# Nanobody substitutions against a PTS lactose/cellobiose IIA subunit

The target is subunit IIA of a bacterial lactose/cellobiose transporter from the sugar phosphotransferase system (PTS). The site spans its N-terminus, two helical stretches and an adjoining loop, and the binder is a 120-residue nanobody. All structures and binding effects here are computed predictions, with no experimental measurement behind them.

Target sequence: MSEELQEALEEISMLIIANSGAARSAAFEALQAAKKKDFAQADQLMESAEKSLQTAHEAHRKLLQMDAKGQVDSVSILLCHAQDHLMGSALAGDLIKEMILLYKEK

Starting nanobody: QVQLQESGGGLVQAGGSLRLSCAASGSDDVILIMGWYRQAPGKQRELVAAISIARRARYANSVKGRFTISRDNAANTVYLQMNSLKPEDTAVYYCNVRVPGPDKSLVDYWGQGTQVTVSS

Computed backbone of the complex, before any changes:
């Protein structure tokens, strides 16, 4: 695999990590806003989290597309790390969304 | 496979500005790198600017601070904002995209070129 392709895969992995982190941070901020009964801010922050997560998923889909075409040799530790961030942030977002609903019921 | 549609070239006075754009279509391959090259008569084609899928840009020294490259990943479109144009920027400007190839290297696709002429 060429050095240029390796660099591109690393860049895509870093894009996933950055957007997954942004999504998780925004989701936790939304939860804090919900605890203070500021549900307008909580909803706004969750929208931001969802947009960041969408960007991370789109980047991940590009890696899957390249792999399906045989354009990727192996899974690097960096790629594994990026997928862990994505899946962890997606789960955190789903759980926080439910927690916010619980705060809204009180 | 990849088709490139360039626009935005033309004639401009020194000190003026132009914005080039190039849209890529006709393939479902991931476009990893998009860029602009230029070729003046009797000279070799040279890199002007390139931008990665993560929007990391690099520039030829001769255009740093005057040109800005950007890309819209959803539209598979790359742009070159050219400010403070000089007569030495006169050239045919070619859009370039790079995609993964079957041998796990990058494959280049080129546009037909758009003329930029800067008069003194």
């Amino acid at each position: 695999m060429s050095e240029e392709l390796q660099e591109a895969l690393e860049e895509i992995s870093m894009l996933i990590i950055a957007n997954s982190g942004a999504a998780r941070s925004a989701a936790f901020e939304a939860l804090q806003a919900a605890k203070k009964k500021d549900f307008a801010q909580a909803d706004q922050l969750m929208e931001s989290a969802e947009k960041s997560l969408q960007t991370a998923h789109e980047a991940h889909r590009k890696l899957l597309q390249m792999d399906a075409k045989g354009q990727v040799d192996s899974v690097s530790i960096l790629l594994c790390h990026a997928q862990d961030h994505l899946m962890g942030s997606a789960l955190a977002g789903d759980l926080i969304k439910e927690m916010i609903l619980l705060y809204k019921e009180k | 496979q990849v088709q490139l549609q360039e626009s935005g070239g033309g004639l401009v006075q020194a000190g003026g500005s132009l914005r080039l754009s190039c849209a890529a279509s006709g393939s479902d391959d991931v476009i990893l790198i998009m860029g602009w090259y230029r070729q003046a008569p009797g000279k070799q084609r040279e890199l002007v600017a390139a931008i990665s899928i993560a929007r990391r840009a690099r520039y030829a020294n001769s255009v740093k601070g005057r040109f800005t490259i950007s890309r819209d990943n959803a539209a598979n479109t790359v742009y070159l904002q050219m400010n403070s144009l000089k007569p030495e920027d006169t050239a045919v400007y070619y859009c370039n995209v790079r995609v993964p190839g079957p041998d796990k290297s990058l494959v280049d696709y080129w546009g037909q070129g758009t003329q930029v002429t800067v008069s003194s």

Numbering is sequential along each chain, with no antibody scheme applied. The target's helices present Glu4 to Leu15 and Lys62 to Lys69, and the loop runs from Gly70 to Asp73. Substitutions are always in the binder, and each mutant is compared with the template, the best design so far.

## p.Ser105Gly

Binder Ser105, in CDR3, only grazes target Ser2. With p.Ser105Gly, the binder is predicted to hold the target about as tightly as the template does, so the template stays.

Gly105 brushes target Ser2 and Leu5. Binder Lys104 gains a hydrogen bond to the target's Gly70 backbone, while binder Ala54 and Arg56 lose their hold on target Glu11. The serine hydroxyl appears dispensable.

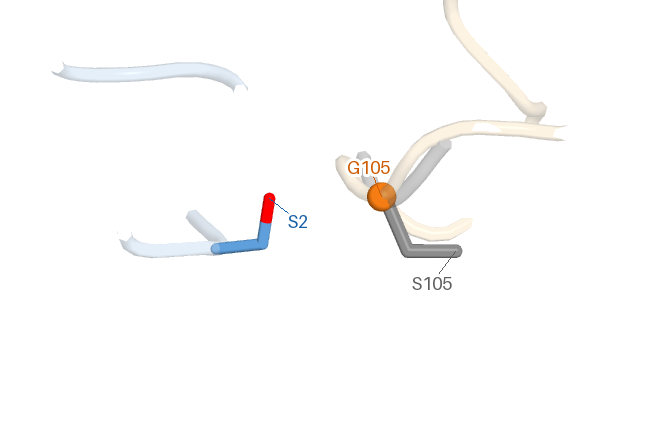
p.Ser105Gly beside target Ser2, with old side chains in gray, new ones in orange and target residues in blue. The close-ups each come from a single predicted structure, whose polar contacts are dashed; only those that persist from model to model count as bonds in the text.

## p.Leu106Met

Binder Leu106, in CDR3, rests against target Glu4 and Leu5. The p.Leu106Met variant keeps about the same predicted affinity and is not adopted.

Methionine makes the same contacts, and binder Ile33 now also meets target Glu4. One medium-sized nonpolar side chain apparently stands in for another.

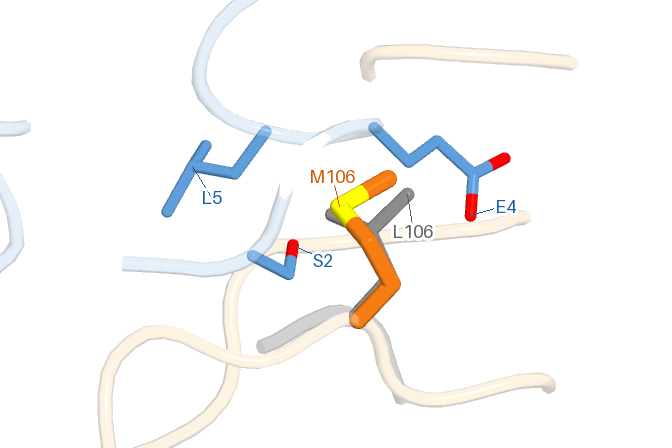
p.Leu106Met with target Ser2, Glu4 and Leu5.

## p.Leu106Glu

This mutant puts an acid in place of the leucine lying on target Glu4 and Leu5. Taken alone, p.Leu106Glu is expected to bind far less tightly than the template.

No reliable pose emerges. The carboxylate would probably be repelled by Glu4 and be a poor partner for nonpolar Leu5.

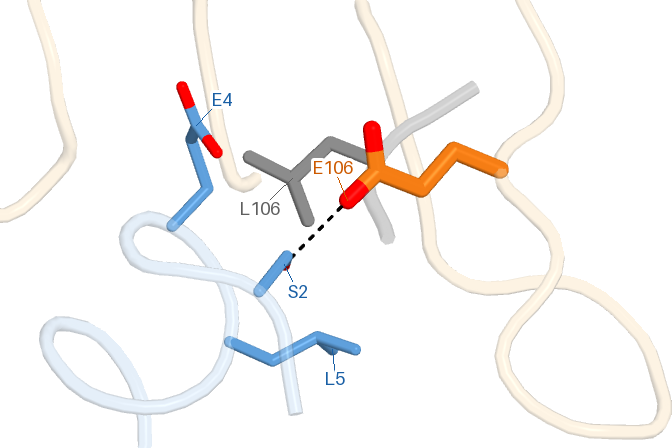
p.Leu106Glu with target Ser2, Glu4 and Leu5.

## p.Arg55Gly/p.Pro100Ala/p.Lys104Gly

Binder Arg55, in CDR2, has no lasting target contact. In CDR3, Pro100 sits on target Met66 and Gln71, while Lys104 lies along Met1, Gln71 and Asp73, forms a salt bridge with Asp73 and hydrogen-bonds to Ser2 backbone to backbone. If we introduce all three substitutions, predicted binding becomes much looser.

The binder cannot be placed with confidence. Trimming two contacting CDR3 side chains is a plausible cause, but this mutant cannot apportion the loss.

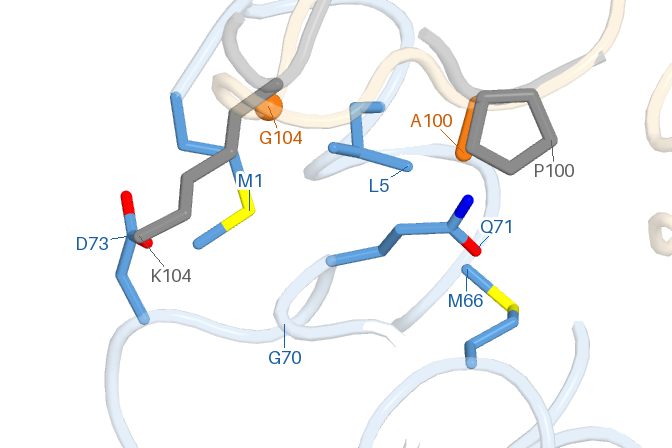
p.Pro100Ala and p.Lys104Gly with target Met1, Leu5, Met66, Gly70, Gln71 and Asp73.

## p.Gly101Asn

Binder Gly101, in CDR3, makes only glancing contact with target Gln71. Relative to the template, p.Gly101Asn gives a poorer binder in the model.

Asparagine is no better engaged with Gln71. Binder Lys104 gains a hydrogen bond to the target's Gly70 backbone, but binder Leu106 slips off target Leu5. The loop may rely on glycine's backbone freedom.

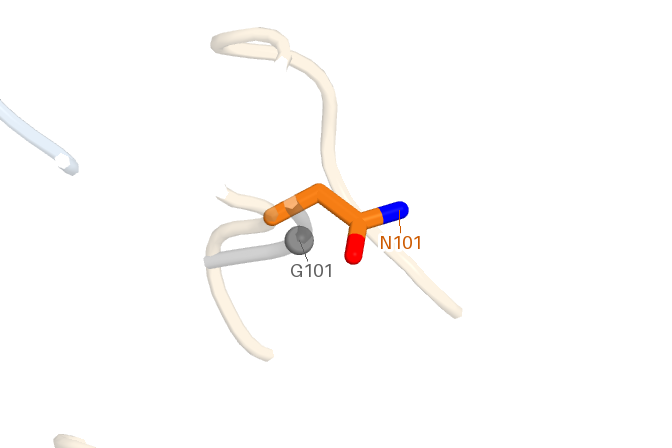
Close-up of p.Gly101Asn, with no target residue near enough to draw.

## p.Lys104Gly

Here the only change is at binder Lys104, which touches target Met1, Ser2, Gln71 and Asp73. With p.Lys104Gly, the binder is predicted to hold the target far more loosely.

No dependable pose is found. Glycine gives up both the charge that pairs with Asp73 and the long chain that packs beside it. This substitution could by itself account for the earlier triple mutant's loss.

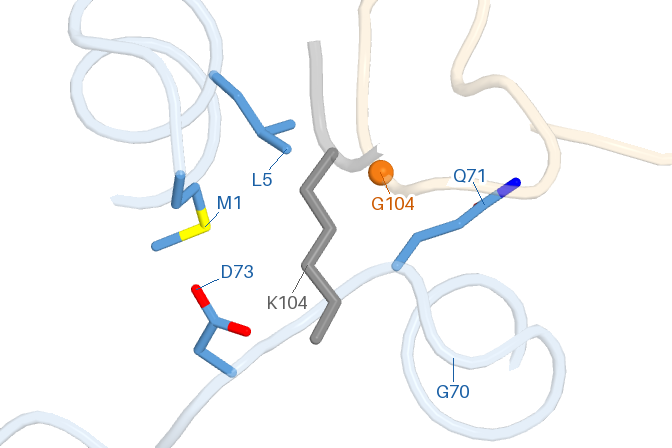
p.Lys104Gly overlaid on the template pose, with target Met1, Leu5, Gly70, Gln71 and Asp73.

## p.Pro100Gln

Binder Pro100 nestles against target Met66 and Gln71. The p.Pro100Gln variant loses much of its predicted affinity.

Its placement is uncertain. Proline likely both stiffens CDR3 and offers Met66 a compact nonpolar surface, and flexible, polar glutamine does neither well.

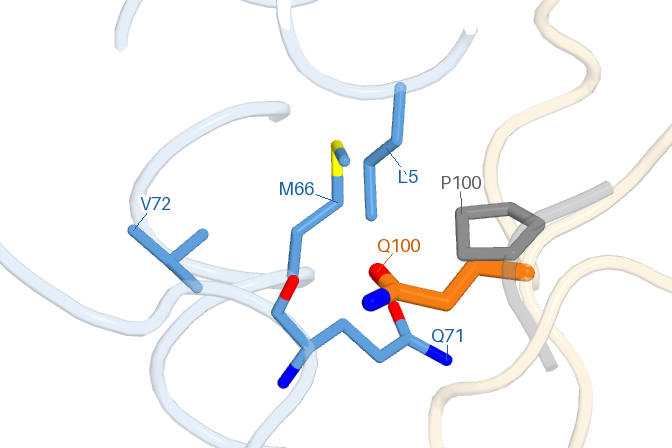
p.Pro100Gln overlaid on the template pose, with target Leu5, Met66, Gln71 and Val72.

## p.Ser105Phe

An aromatic ring replaces the binder serine that skims target Ser2. On its own, p.Ser105Phe is expected to bind far less tightly than the template.

The model settles on no convincing pose. Since glycine is tolerated here, the ring may simply be too bulky beside the target's N-terminus.

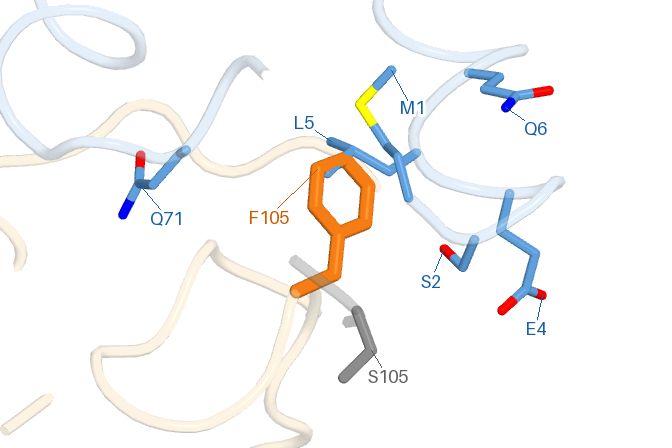
p.Ser105Phe overlaid on the template pose, with target Met1, Ser2, Glu4, Leu5, Gln6 and Gln71.

## p.Leu106Ser

This mutant makes binder Leu106, the partner of target Glu4 and Leu5, small and polar. If we introduce p.Leu106Ser, we see looser predicted binding.

Ser106 makes no persistent contact and the pose shifts. Binder Leu32 moves from target Ala8 to Leu5, and binder Val30 leaves target Lys62 and Gln65. Binder Ser52 and Ile53 pick up target Glu7 and Ala8, respectively. Nonpolar bulk at 106 seems to hold the nanobody in register.

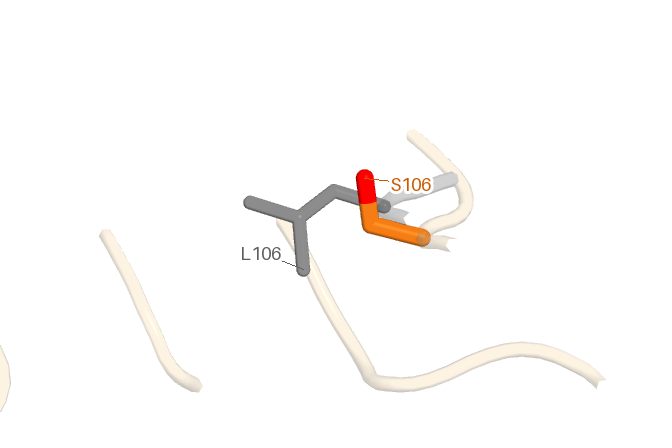
p.Leu106Ser with the old binder overlaid on the new pose and no target residue near enough to draw.

## p.Asp28Asn/p.Ser52Tyr/p.Ser105Leu

Binder Asp28, in CDR1, forms a salt bridge with target Lys69. Ser52, in CDR2, hydrogen-bonds to target Glu11, and Ser105 grazes target Ser2. Relative to the template, the triple mutant is a much poorer predicted binder.

It has no trustworthy pose. The lost charge or either enlarged side chain could be responsible.

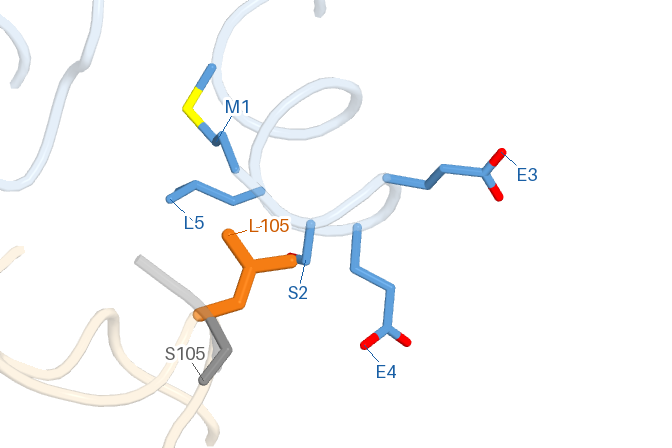
p.Ser105Leu overlaid on the template pose, with target Met1 through Leu5.

## p.Ala54Ser/p.Lys104Tyr/p.Leu106Phe

Binder Ala54, in CDR2, touches target Glu11. Lys104 bridges the target's N-terminus and Asp73, and Leu106 covers target Glu4 and Leu5. With these three substitutions, the binder is predicted to hold the target far more loosely.

No clear pose results. Losing the lysine fits the p.Lys104Gly result, though crowding by two rings or the added hydroxyl at 54 may contribute.

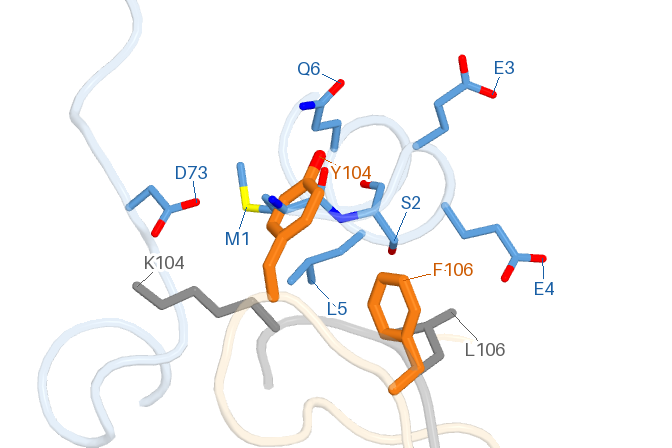
p.Lys104Tyr and p.Leu106Phe overlaid on the template pose, with target Met1 through Gln6 and Asp73.

## p.Ser105Asn

Binder Ser105, lightly touching target Ser2, becomes a somewhat larger amide. The p.Ser105Asn variant gains predicted affinity and becomes the template.

Asn105 itself only brushes target Ser2 and Leu5. However, binder Pro100 gains a backbone hydrogen bond with target Gln71, and binder Lys104 now also packs against target Val72. The benefit is probably indirect, with asparagine favoring a loop shape that seats its neighbors better.

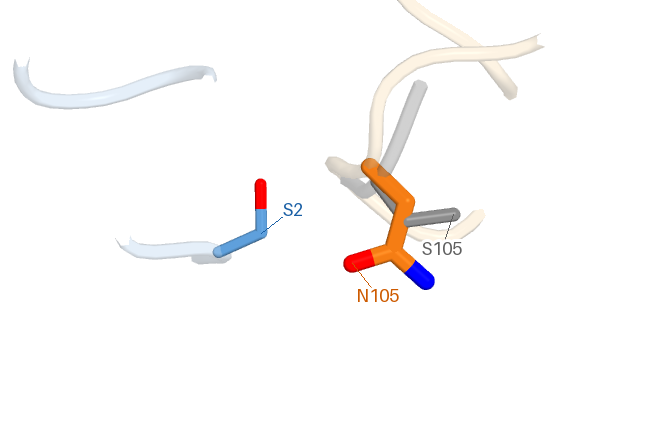
p.Ser105Asn beside target Ser2.

## p.Ile53Val/p.Arg55Met/p.Arg56Phe

In the binder's CDR2, Ile53 lies against target Ile12 and Lys62, Arg55 has no stable partner, and Arg56 leans on target Glu11 and forms a salt bridge with it. Taken together, the substitutions are expected to bind the target more tightly than the template, and all three are carried forward alongside Asn105.

Val53 keeps the isoleucine's contacts, Met55 remains unengaged, and Phe56 covers target Glu11 and Met14. Binder Ala54 now reaches target Ile12 and Leu15. Elsewhere, binder Asp28 trades its salt bridge to target Lys69 for a backbone hydrogen bond, and Pro100 loses its hydrogen bond with target Gln71. Broader nonpolar packing on the helix plausibly outweighs these losses, though no one substitution can be credited.

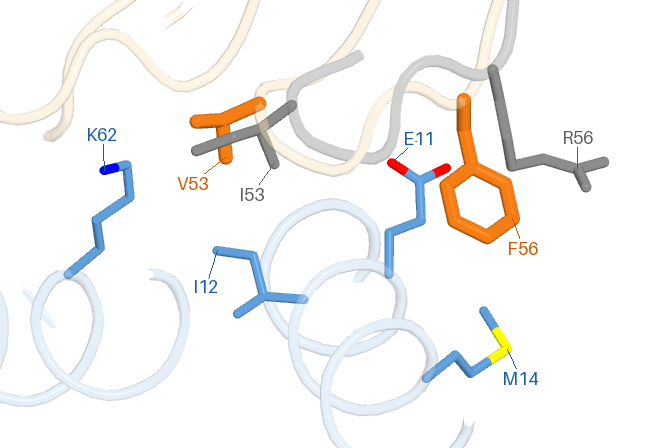
p.Ile53Val and p.Arg56Phe with target Glu11, Ile12, Met14 and Lys62.

## p.Arg98Val/p.Lys104Ile/p.Asn105Leu

In the binder's CDR3, Arg98 and Lys104 form salt bridges with target Glu4 and Asp73, respectively. Lys104 also contacts target Met1, Ser2, Gln71 and Val72, and Asn105 skims Ser2 and Leu5. If we introduce these three nonpolar residues, predicted binding becomes far looser.

No pose can be assigned reliably. Leaving two target acids unpaired is a likely cause, but the individual effects are not separated.

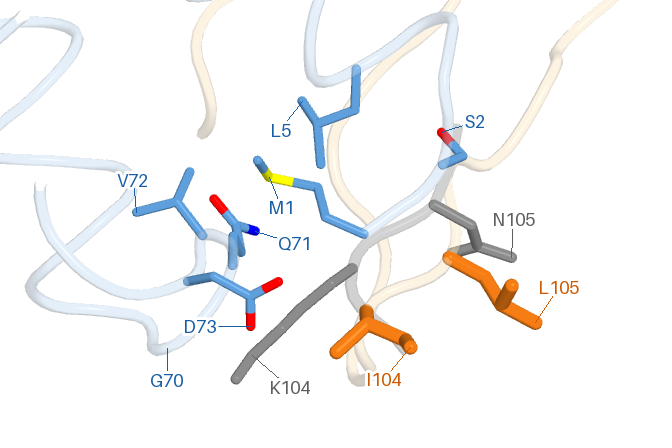
p.Lys104Ile and p.Asn105Leu overlaid on the template pose, with target Met1, Ser2, Leu5 and Gly70 through Asp73.

## p.Gly101Ile

Binder Gly101 sits at the fringe of target Gln71. Relative to the template, p.Gly101Ile makes a much poorer predicted binder.

The complex has no well-defined pose. As asparagine also costs predicted affinity, the loop probably needs a conformation or clearance that suits glycine, and branched isoleucine is especially restrictive.

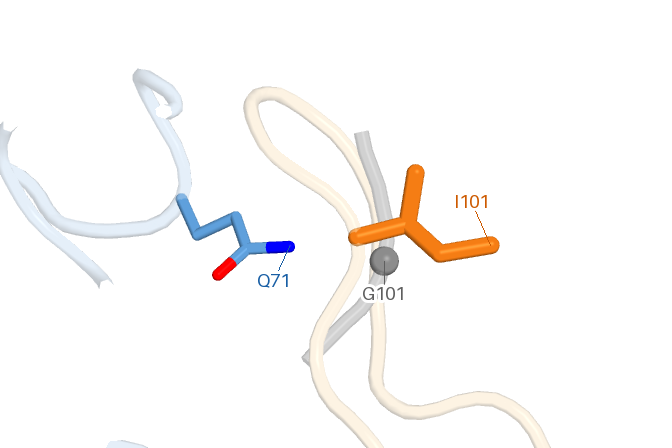
p.Gly101Ile overlaid on the template pose, beside target Gln71.

## p.Asp29Leu

Binder Asp29, in CDR1, forms a salt bridge with target Lys69 and a hydrogen bond with Gln71. With p.Asp29Leu, the binder is predicted to hold the target far more loosely.

Leu29 finds no consistent contact, and binder Asp28 loses its backbone hydrogen bond with target Gln65. Leucine is similar in shape but cannot make the polar bonds, so the carboxylate likely anchors this edge.

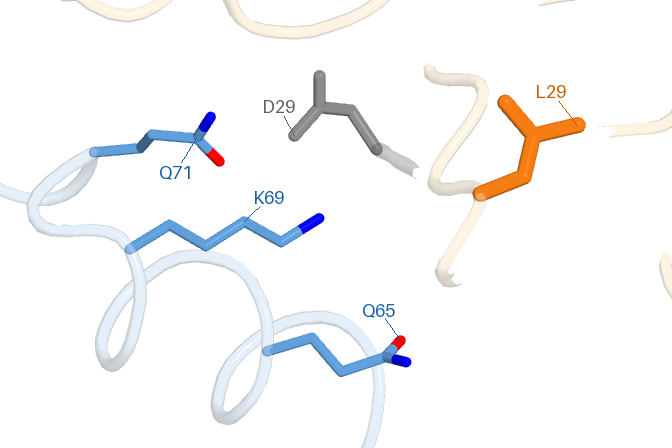
p.Asp29Leu with target Gln65, Lys69 and Gln71.

## p.Val53Ile/p.Phe56Arg/p.Lys104Gly

Binder Val53, on target Ile12 and Lys62, and Phe56, on target Glu11 and Met14, revert to their starting identities. Lys104, which spans target Met1, Ser2 and Gln71 to Asp73, becomes glycine. This variant loses a great deal of predicted affinity and is set aside.

Ile53 keeps both contacts, but Arg56 hardly reaches target Glu11, and binder Ala54 loses target Ile12 and Leu15. Binder Asp28 regains its salt bridge to target Lys69. Gly104 still hydrogen-bonds to target Ser2 through its backbone, but the packing and the Asp73 salt bridge are gone. Both loops may share the loss, and the backbone bond seems unable to make up for it.

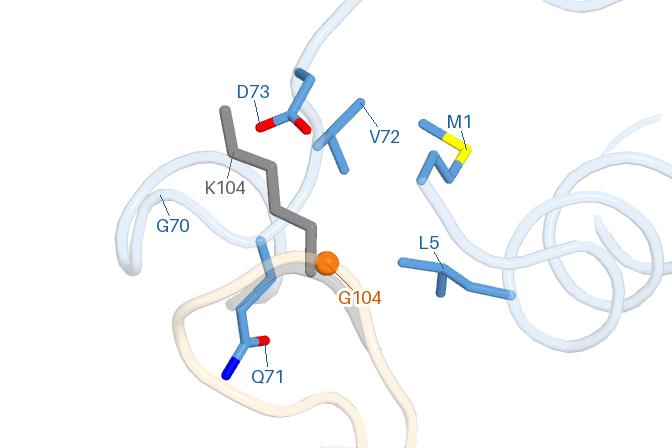
p.Lys104Gly with target Met1, Leu5 and Gly70 through Asp73.

## The final design

The best design carries p.Ile53Val/p.Arg55Met/p.Arg56Phe/p.Ser105Asn. It is predicted to bind far better than the starting nanobody, with moderate confidence in the modelled interface.

Final nanobody: QVQLQESGGGLVQAGGSLRLSCAASGSDDVILIMGWYRQAPGKQRELVAAISVAMFARYANSVKGRFTISRDNAANTVYLQMNSLKPEDTAVYYCNVRVPGPDKNLVDYWGQGTQVTVSS

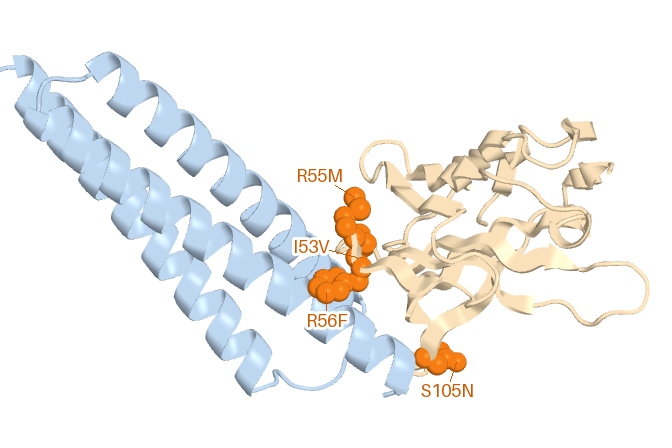
The whole final complex, with the target in pale blue, the binder in pale orange and the substituted side chains as orange spheres.

## What this target wants

The predictions favor charged anchors around a nonpolar center. Single substitutions support binder Lys104 facing target Asp73, and binder Asp29 facing target Lys69 and Gln71. Binder Arg98 and Ser52 pair with target Glu4 and Glu11, respectively, but neither is tested alone.

For packing, the predictions favor binder Pro100 against target Met66, and leucine or methionine at 106 against target Leu5. Binder Val30 and Leu32 also meet target Met66 but are never varied. In CDR2, Val53, Met55 and Phe56 are favored as a set, with Val53, Ala54 and Phe56 covering target Glu11, Ile12, Met14 and Leu15 between them.

Even lightly touching CDR3 positions matter, with glycine preferred at 101 and asparagine at 105. The predictions argue against a side chain at 101, a bulky hydrophobe at 105, an acidic or small polar residue at 106, and removing the charge at 29 or 104.